The binder covers a surface of the Host attachment protein from Alphaproteobacteria made up of an exposed β-strand edge, the helix and loop leading into it, and a stretch near the C terminus. Hydrophobic side chains lie in the middle of this surface, with charged ones around it.

Target sequence, possibly one domain of the protein: MKPVRTLVVLIDDDKMKLLENRGVGKGLQPLEEAEFSRKEAEALEYADQPGRSFESVGGMRHAMEPEKSVEEQQRDRWLREAVAHLSGRWAKEKFDRLVIAAPPKVLGQLRELLDRPLREALYAEVAKDLVNVPERDLPARFADVAAF

Starting design, a 63-residue minibinder: MRLLAAYLDDDGNVRLRVRSDATGDEITFVVSPERYRRGLSRFLQERVDRAMGAVVRRLLAEQ

Predicted complex (target, then binder):
Amino acid sequence: MKPVRTLVVLIDDDKMKLLENRGVGKGLQPLEEAEFSRKEAEALEYADQPGRSFESVGGMRHAMEPEKSVEEQQRDRWLREAVAHLSGRWAKEKFDRLVIAAPPKVLGQLRELLDRPLREALYAEVAKDLVNVPERDLPARFADVAAF
Amino acid sequence: MRLLAAYLDDDGNVRLRVRSDATGDEITFVVSPERYRRGLSRFLQERVDRAMGAVVRRLLAEQ
Repeated sequence: MKPVRTLVVLIDDDKMKLLENRGVGKGLQPLEEAEFSRKEAEALEYADQPGRSFESVGGMRHAMEPEKSVEEQQRDRWLREAVAHLSGRWAKEKFDRLVIAAPPKVLGQLRELLDRPLREALYAEVAKDLVNVPERDLPARFADVAAF
Repeated sequence: MRLLAAYLDDDGNVRLRVRSDATGDEITFVVSPERYRRGLSRFLQERVDRAMGAVVRRLLAEQ
């Protein structure tokens, strides 16, 4: 029986860290290129959209108001890019299940953004920002989640 | 761990929201019908009490 491989995602408003557990008692190890930041996502978005113009339809300028604050819009954009990055890593590597740790507000938004493969893989969510927790301390933070 | 809530999500999975005794954090487990039919993981079996198991069974039967 092969050990269960768990992808562990730590994410907040500014950064995402990807770690794995390779079986019971094996702890958590960062993936290669484990970190993806909001700054990196913004840089990639800027470079990838040279033709997307600020051409508003004149009539729509009057009728359109932002549904969300600027901060919320930027967070939504970040989380969409983070999910796209996560989905790409998921597709390239063979994990059995997914665990996500994030602040409650971020978790709520992620539920709307995860694609089907990630939603089907989701085993547990932890409602806490763990991005800055040192690697050696992370297994204890998941003590009631899984036997890492 | 201490059960805080249980409900069906939009994908038809049961979400079990609990409070961790070890950390104090809130954890939500996602239990799909497929995973339930195969049996909960041994980790969850050892920690899900009879009341939580009954709630999961009831919610999945409502689908």

All structures and effects on binding described here were computed, and none was measured.

In the starting design, the binder's third strand paired with the target's edge, with binder E26, T28 and V30 making backbone hydrogen bonds to target A127, E125 and Y123. The binder's second helix and the loop after its second strand met the target's D144–A147 stretch. Each variant introduced changes into the best design so far and was compared with it.

## Variant 1: F29V/V30R/F43I

In the third strand, F29 packed against target Y123, A124 and V145, and V30 against L122 and Y123. F43, in the second helix, lay across target D144–A147. Replacing them was computed to be strongly unfavorable.

V29 lost target A124, and I43 made no steady contact. R30 kept the strand pairing and hydrogen-bonded to the backbone of target R119, but elsewhere binder R15 lost its salt bridge to target E125. Exchanging aromatic rings for smaller branched side chains probably left the hydrophobic surface poorly covered.

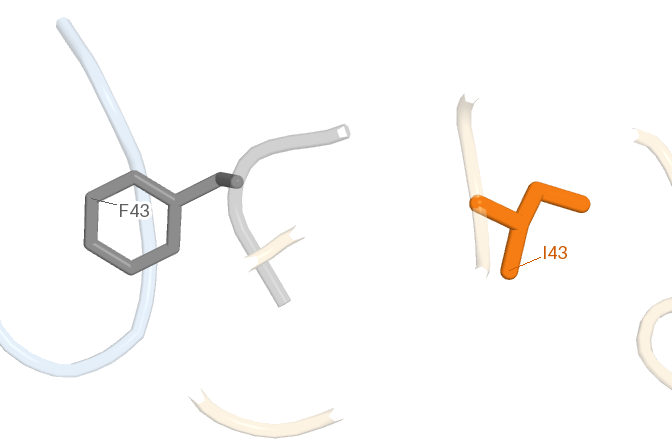
F43I, with the old binder laid onto the new pose and no target residue near enough to draw; in close-ups the old side chain is gray, the new one orange and target residues blue. In every panel, a dashed line is a polar contact in that particular model; the text counts only contacts that most of the models share.

## Variant 2: R15S/D25E/I27T

R15, in the second strand, formed a salt bridge with target E125 while lying near the like-charged R111. In the third strand, D25 touched target K128 and paired with R141, and I27 packed against D144 and V145. The calculation heavily disfavored this set.

No reliable pose emerged, so new contacts could not be assigned. Removing a charge, lengthening an acid and making a packing residue polar could each have contributed.

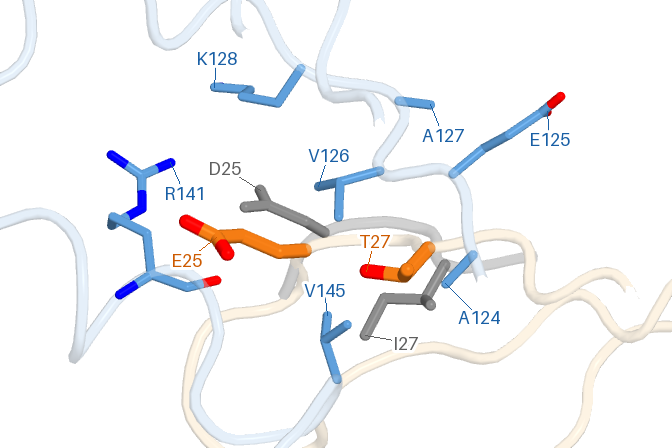
I27T and D25E, laid onto the earlier design's pose, near target A124–K128, R141 and V145.

## Variant 3: A22M/T28S/L44I

Loop residue A22 made a backbone hydrogen bond to target D144, T28 paired with target E125, and L44, in the second helix, rested on target Y123. Together the changes were computed to be unfavorable.

M22 packed against target A143 and D144 but lacked the hydrogen bond, while S28 and I44 kept the earlier contacts. The lost bond may have mattered, as may serine's weaker preference for a strand.

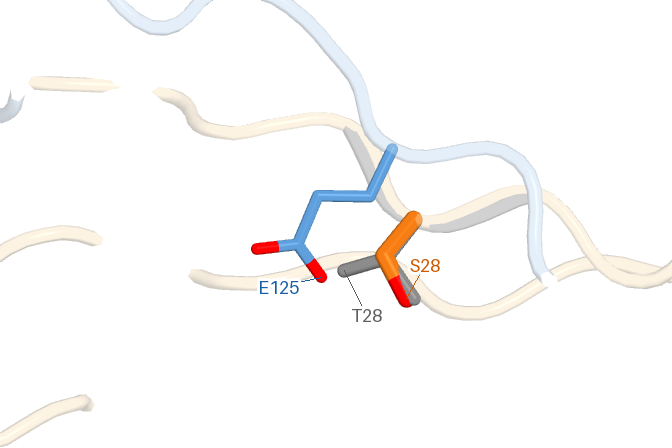
T28S beside target E125.

## Variant 4: L44I/V55E

L44 packed against target Y123, whereas V55, in the third helix, had no steady target contact. This pair was disfavored by the calculation.

I44 only grazed the tyrosine, and E55 stayed clear of the target. Isoleucine branches closer to the backbone than leucine, so reduced reach was a possible cost in this setting.

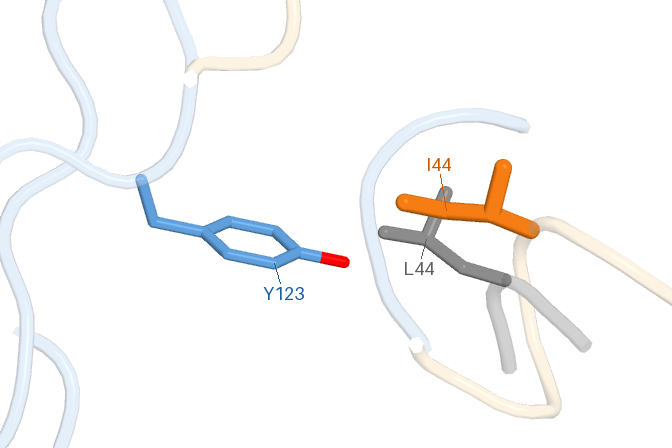
L44I beside target Y123.

## Variant 5: M1E/R15I/E26D

M1, at the binder's N terminus, touched target D144. R15 paired with target E125, and E26 bonded through its backbone to target A127. The combination was computed to be very unfavorable.

E1 placed a negative charge near target D144, and I15 made no steady contact. D26 kept the backbone bond, but binder F43 lost target A147. Adding repulsion while removing a salt bridge plausibly accounted for much of the penalty.

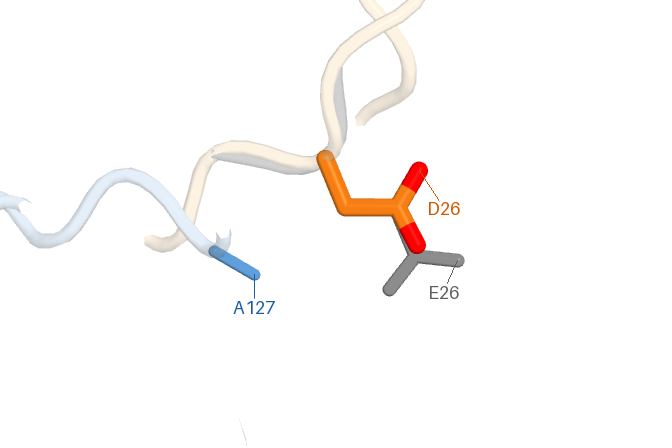
E26D beside target A127.

## Variant 6: R15L/A22S/F29V

These changes replaced R15, the partner of target E125; A22, bonded to target D144; and F29, which covered target Y123, A124 and V145. The calculation disfavored the result.

All became marginal contacts: L15 with target R111, S22 with A143 and D144, and V29 with Y123 and A124. Binder D21 also lost its backbone bond to target D144. Relief from the like charge of target R111 apparently did not repay these losses.

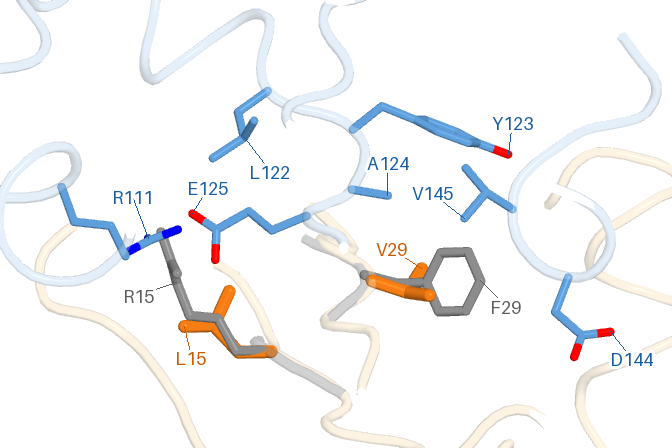
F29V and R15L near target R111, L122–E125, D144 and V145.

## Variant 7: R15L/I27R/R35M

R15 paired with target E125, and I27 packed against target D144 and V145. From the first helix, R35 hydrogen-bonded to the backbone of target E120, A121 and L122. The changes were computed to be highly unfavorable.

The binder adopted a different pose, with R27 against the target's L44, M35 against the target's E42 and A43, and L15 without a steady partner. Methionine cannot reproduce arginine's hydrogen bonds, and a charge at position 27 probably suited the original site poorly.

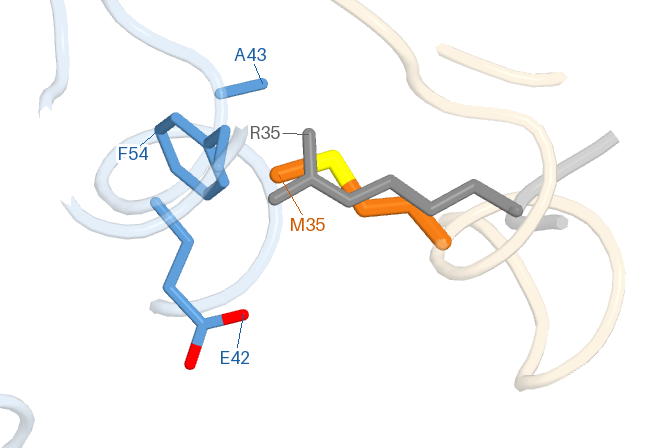
R35M, with the old binder laid onto the new pose, near target E42, A43 and F54.

## Variant 8: R35N/S41V/F43Y

R35 bonded to the backbone of target E120–L122. In the second helix, S41 brushed target Y123 and F43 covered target D144–A147. This variant was disfavored by the calculation.

Y43 preserved the packing and added a hydrogen bond to the backbone of target A143. V41 packed against target Y123, although binder L44 lost that contact, and binder L40 reached target V4 and R97. N35, however, bonded only to target L122. Its shorter reach may have outweighed the gains.

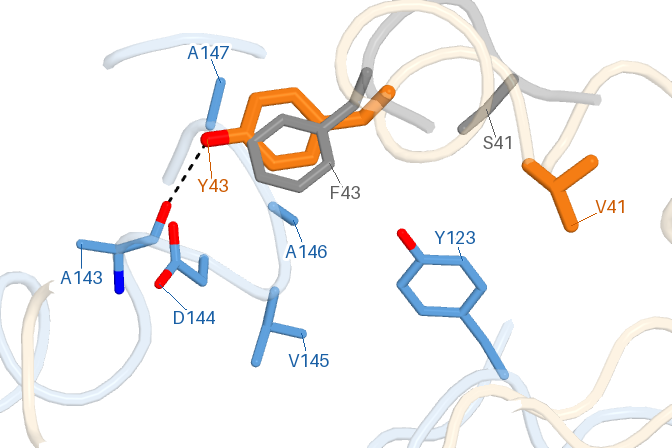
F43Y and S41V near target Y123 and A143–A147.

## Variant 9: I27R/T28S

I27 packed against target D144 and V145, and its neighbor T28 paired with target E125. Changing both was computed to be strongly unfavorable.

The pose was too uncertain to interpret. Since S28 had preserved strand pairing in variant 3, the long, charged arginine was the likelier cause, though it was not tested alone.

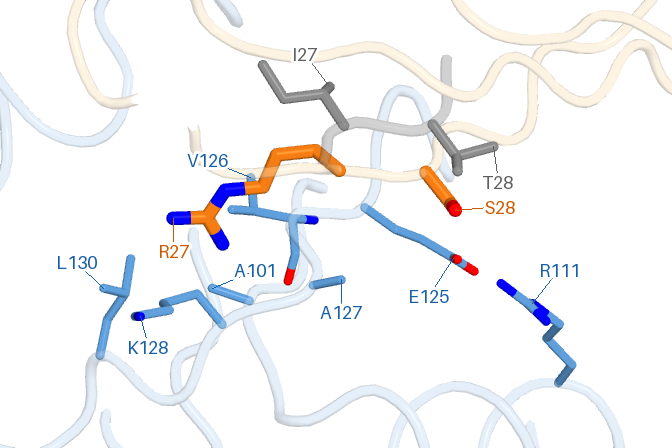
I27R and T28S, laid onto the earlier design's pose, near target A101, R111, E125–K128 and L130.

## Variant 10: S20R/D25W

S20, in the second strand, touched and hydrogen-bonded to target D144. D25 contacted target K128 and formed a salt bridge with R141. The calculation disfavored the pair by a wide margin.

Binder R20 and R47 both formed salt bridges with target D144, and W25 packed against target K128, L130 and R141. Yet the salt bridge to R141 was gone, binder D21 and A22 lost their backbone bonds to target D144, and binder T23 lost target R141. The bulkier side chains seem to have displaced a closely fitted loop.

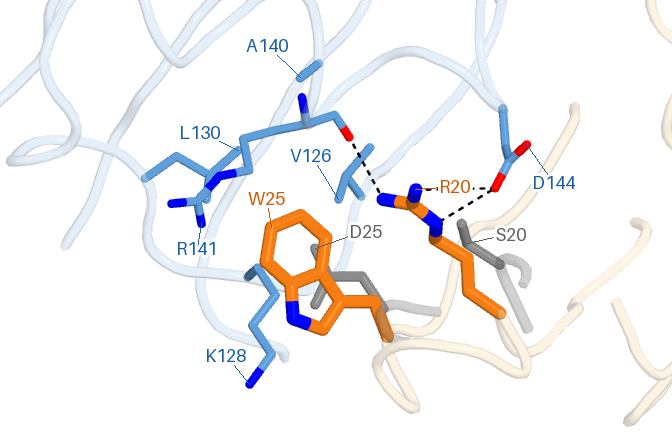
D25W and S20R near target V126, K128, L130, A140, R141 and D144.

## Variant 11: L3M/V55E

Neither L3, in the first strand, nor V55, in the third helix, touched the target steadily. This pair was computed to be favorable, and the variant became the best design so far.

M3 and E55 also made no steady contact, so the interface offered no explanation. An effect within the binder was possible, since glutamate suits a helix better than valine. However, V55E had also appeared in the disfavored variant 4, and neither change could be credited alone.

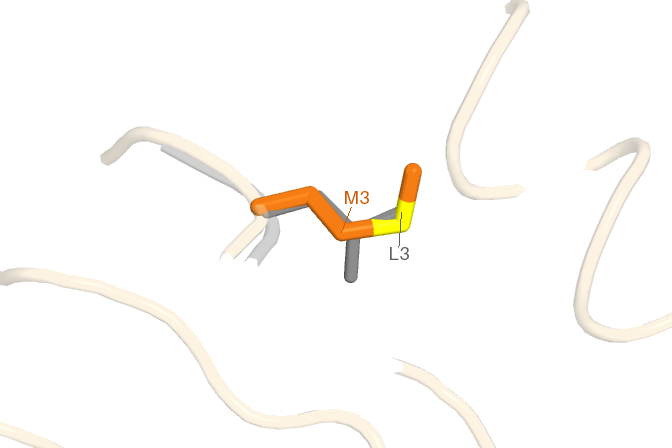
L3M, with no target residue near enough to draw.

## Variant 12: L40E/L44I/Q45M

With L3M/V55E in place, these changes altered the second helix. L44 packed against target Y123, while L40 and Q45 had no steady contact. The calculation favored the combination, which was carried forward as the best design so far.

E40 and I44 only grazed target Y123, M45 made no steady contact, and binder M1 packed against target D144, as it had at the start. These contacts did little to explain the gain. L44I had been part of disfavored variants 3 and 4, so its effect probably depended on, or was outweighed by, the accompanying changes.

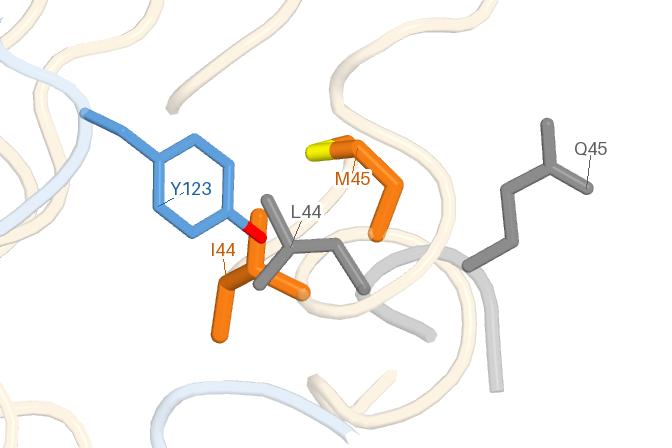
L44I and Q45M near target Y123.

## Variant 13: D25N/I27L/F43L

D25 paired with target R141 and touched K128, I27 packed against target D144 and V145, and F43 covered target D144–A147. These chemically modest changes were computed to be very unfavorable.

Neutral N25 kept target K128 but lost the salt bridge. L27 retained its contacts and added target V126, whereas L43 left its patch and only skimmed target R97 and Y123. Binder D21 and A22 lost their bonds to target D144. Similar size or hydrophobicity apparently could not substitute for the charge and the ring.

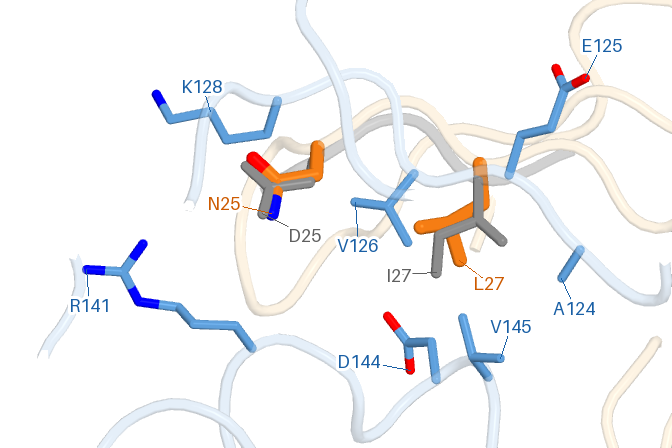
I27L and D25N near target A124–V126, K128, R141, D144 and V145.

## Variant 14: M1Q/R15V/D21E

M1 touched target D144, loop residue D21 bonded to it through the backbone, and R15 paired with target E125. The new set was disfavored by the calculation.

Q1 and E21 preserved their predecessors' contacts, but V15 had no steady partner. The missing salt bridge was the most evident loss, consistent with the earlier replacements of R15.

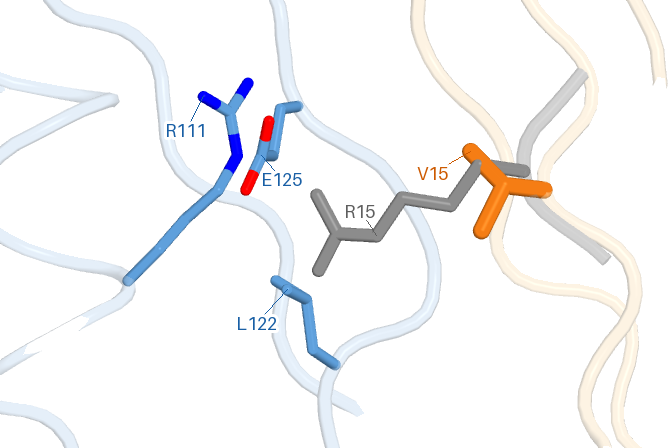
R15V near target R111, L122 and E125.

## Variant 15: E26D/R35E/I44L

E26 paired with target A127, R35 bonded to the backbone of target E120–L122, and I44, here returned to leucine, grazed target Y123. The variant was computed to be unfavorable.

D26 kept its backbone bond, and L44 still only brushed the tyrosine. E35 made no steady contact, and binder F43 lost target D144. The carbonyl groups at the end of a helix attract hydrogen-bond donors and positive charge, which probably made glutamate a poor substitute for arginine.

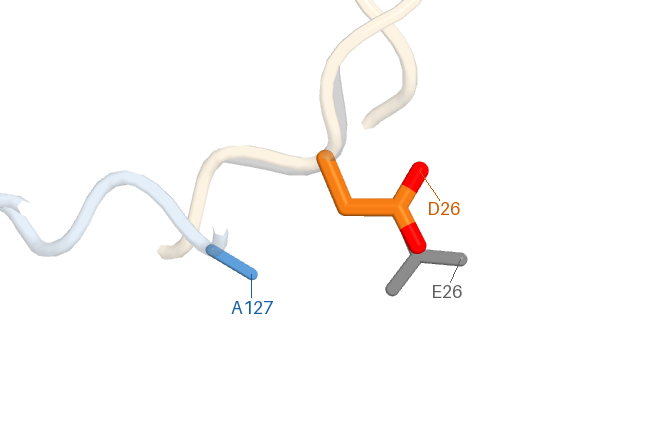
E26D beside target A127.

## Variant 16: S20R/I27S/F43I

S20 hydrogen-bonded to target D144, I27 packed against target D144 and V145, and F43 spanned target D144–A147. The calculation strongly disfavored their replacement.

R20 formed a salt bridge with target D144, and binder R20, E40 and R47 made new hydrogen bonds to the target. As in variant 10, though, binder D21, A22 and T23 lost their contacts. S27 only skimmed the surface, and I43 retained just target A146. The new polar bonds apparently could not offset a displaced loop and thinner packing.

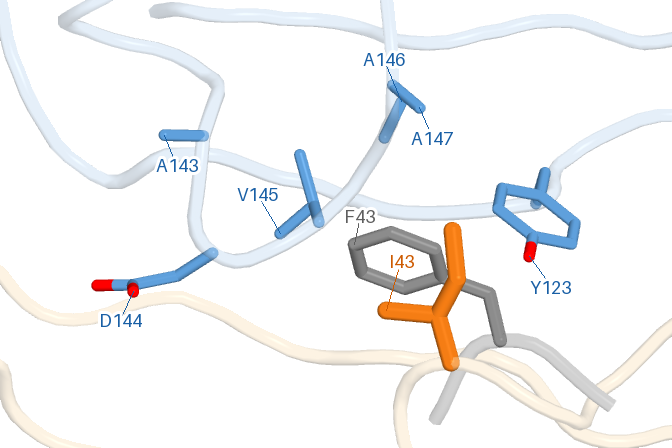
F43I near target Y123 and A143–A147.

## Variant 17: A51G/G53Q

A51 and G53 lay in the third helix without steady target contacts. The changes were computed to be about neutral and were not carried forward.

Neither new residue engaged the target steadily, although binder D25 gained a contact with target V126. Introducing one helix-weakening glycine while removing another may have roughly balanced out.

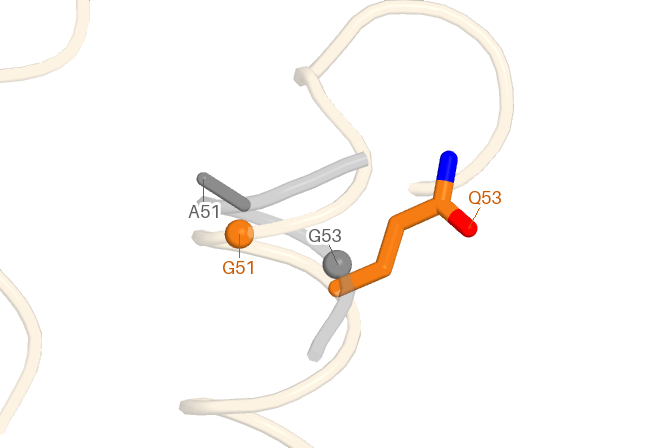
A51G and G53Q, with no target residue near enough to draw.

## The final design

The best design overall was variant 12, carrying L3M/L40E/L44I/Q45M/V55E. It was favored over the start by the calculation, and its interface was confidently predicted.

Final sequence: MRMLAAYLDDDGNVRLRVRSDATGDEITFVVSPERYRRGESRFIMERVDRAMGAEVRRLLAEQ

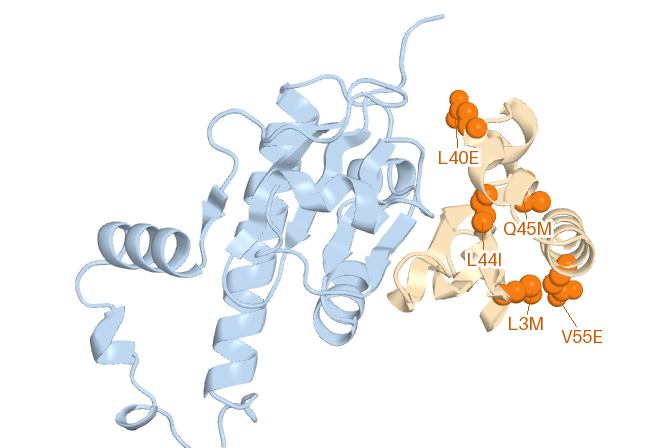
The final complex, with the target pale blue, the binder pale orange and side chains that differ from the start as orange spheres.

The predictions favored preserving the central interface and making changes at or beyond its margin. Because changes always came in groups, the preferences at individual positions remained inferences.

The favored binder paired its backbone at positions 26, 28 and 30 with the target's strand edge. Hydrophobic side chains supported that pairing: V30 against target L122 and Y123, branched I27 against target V145, and aromatic F29 and F43 over target Y123, A124 and D144–A147. Around this center, the predictions favored R15 opposite target E125, D25 opposite target R141, and the long donor side chain of R35 at the backbone of target E120–L122. The salt bridge from binder D11 to target R119 was retained but never tested. A small residue at position 20 appeared to let binder D21 and A22 bond to target D144.

The predictions argued against polar or charged residues at position 27, smaller aliphatic replacements for the phenylalanines, loss of the charges at 15, 25 and 35, an acid at position 1, and bulk that pushed the binder's loop away from target D144.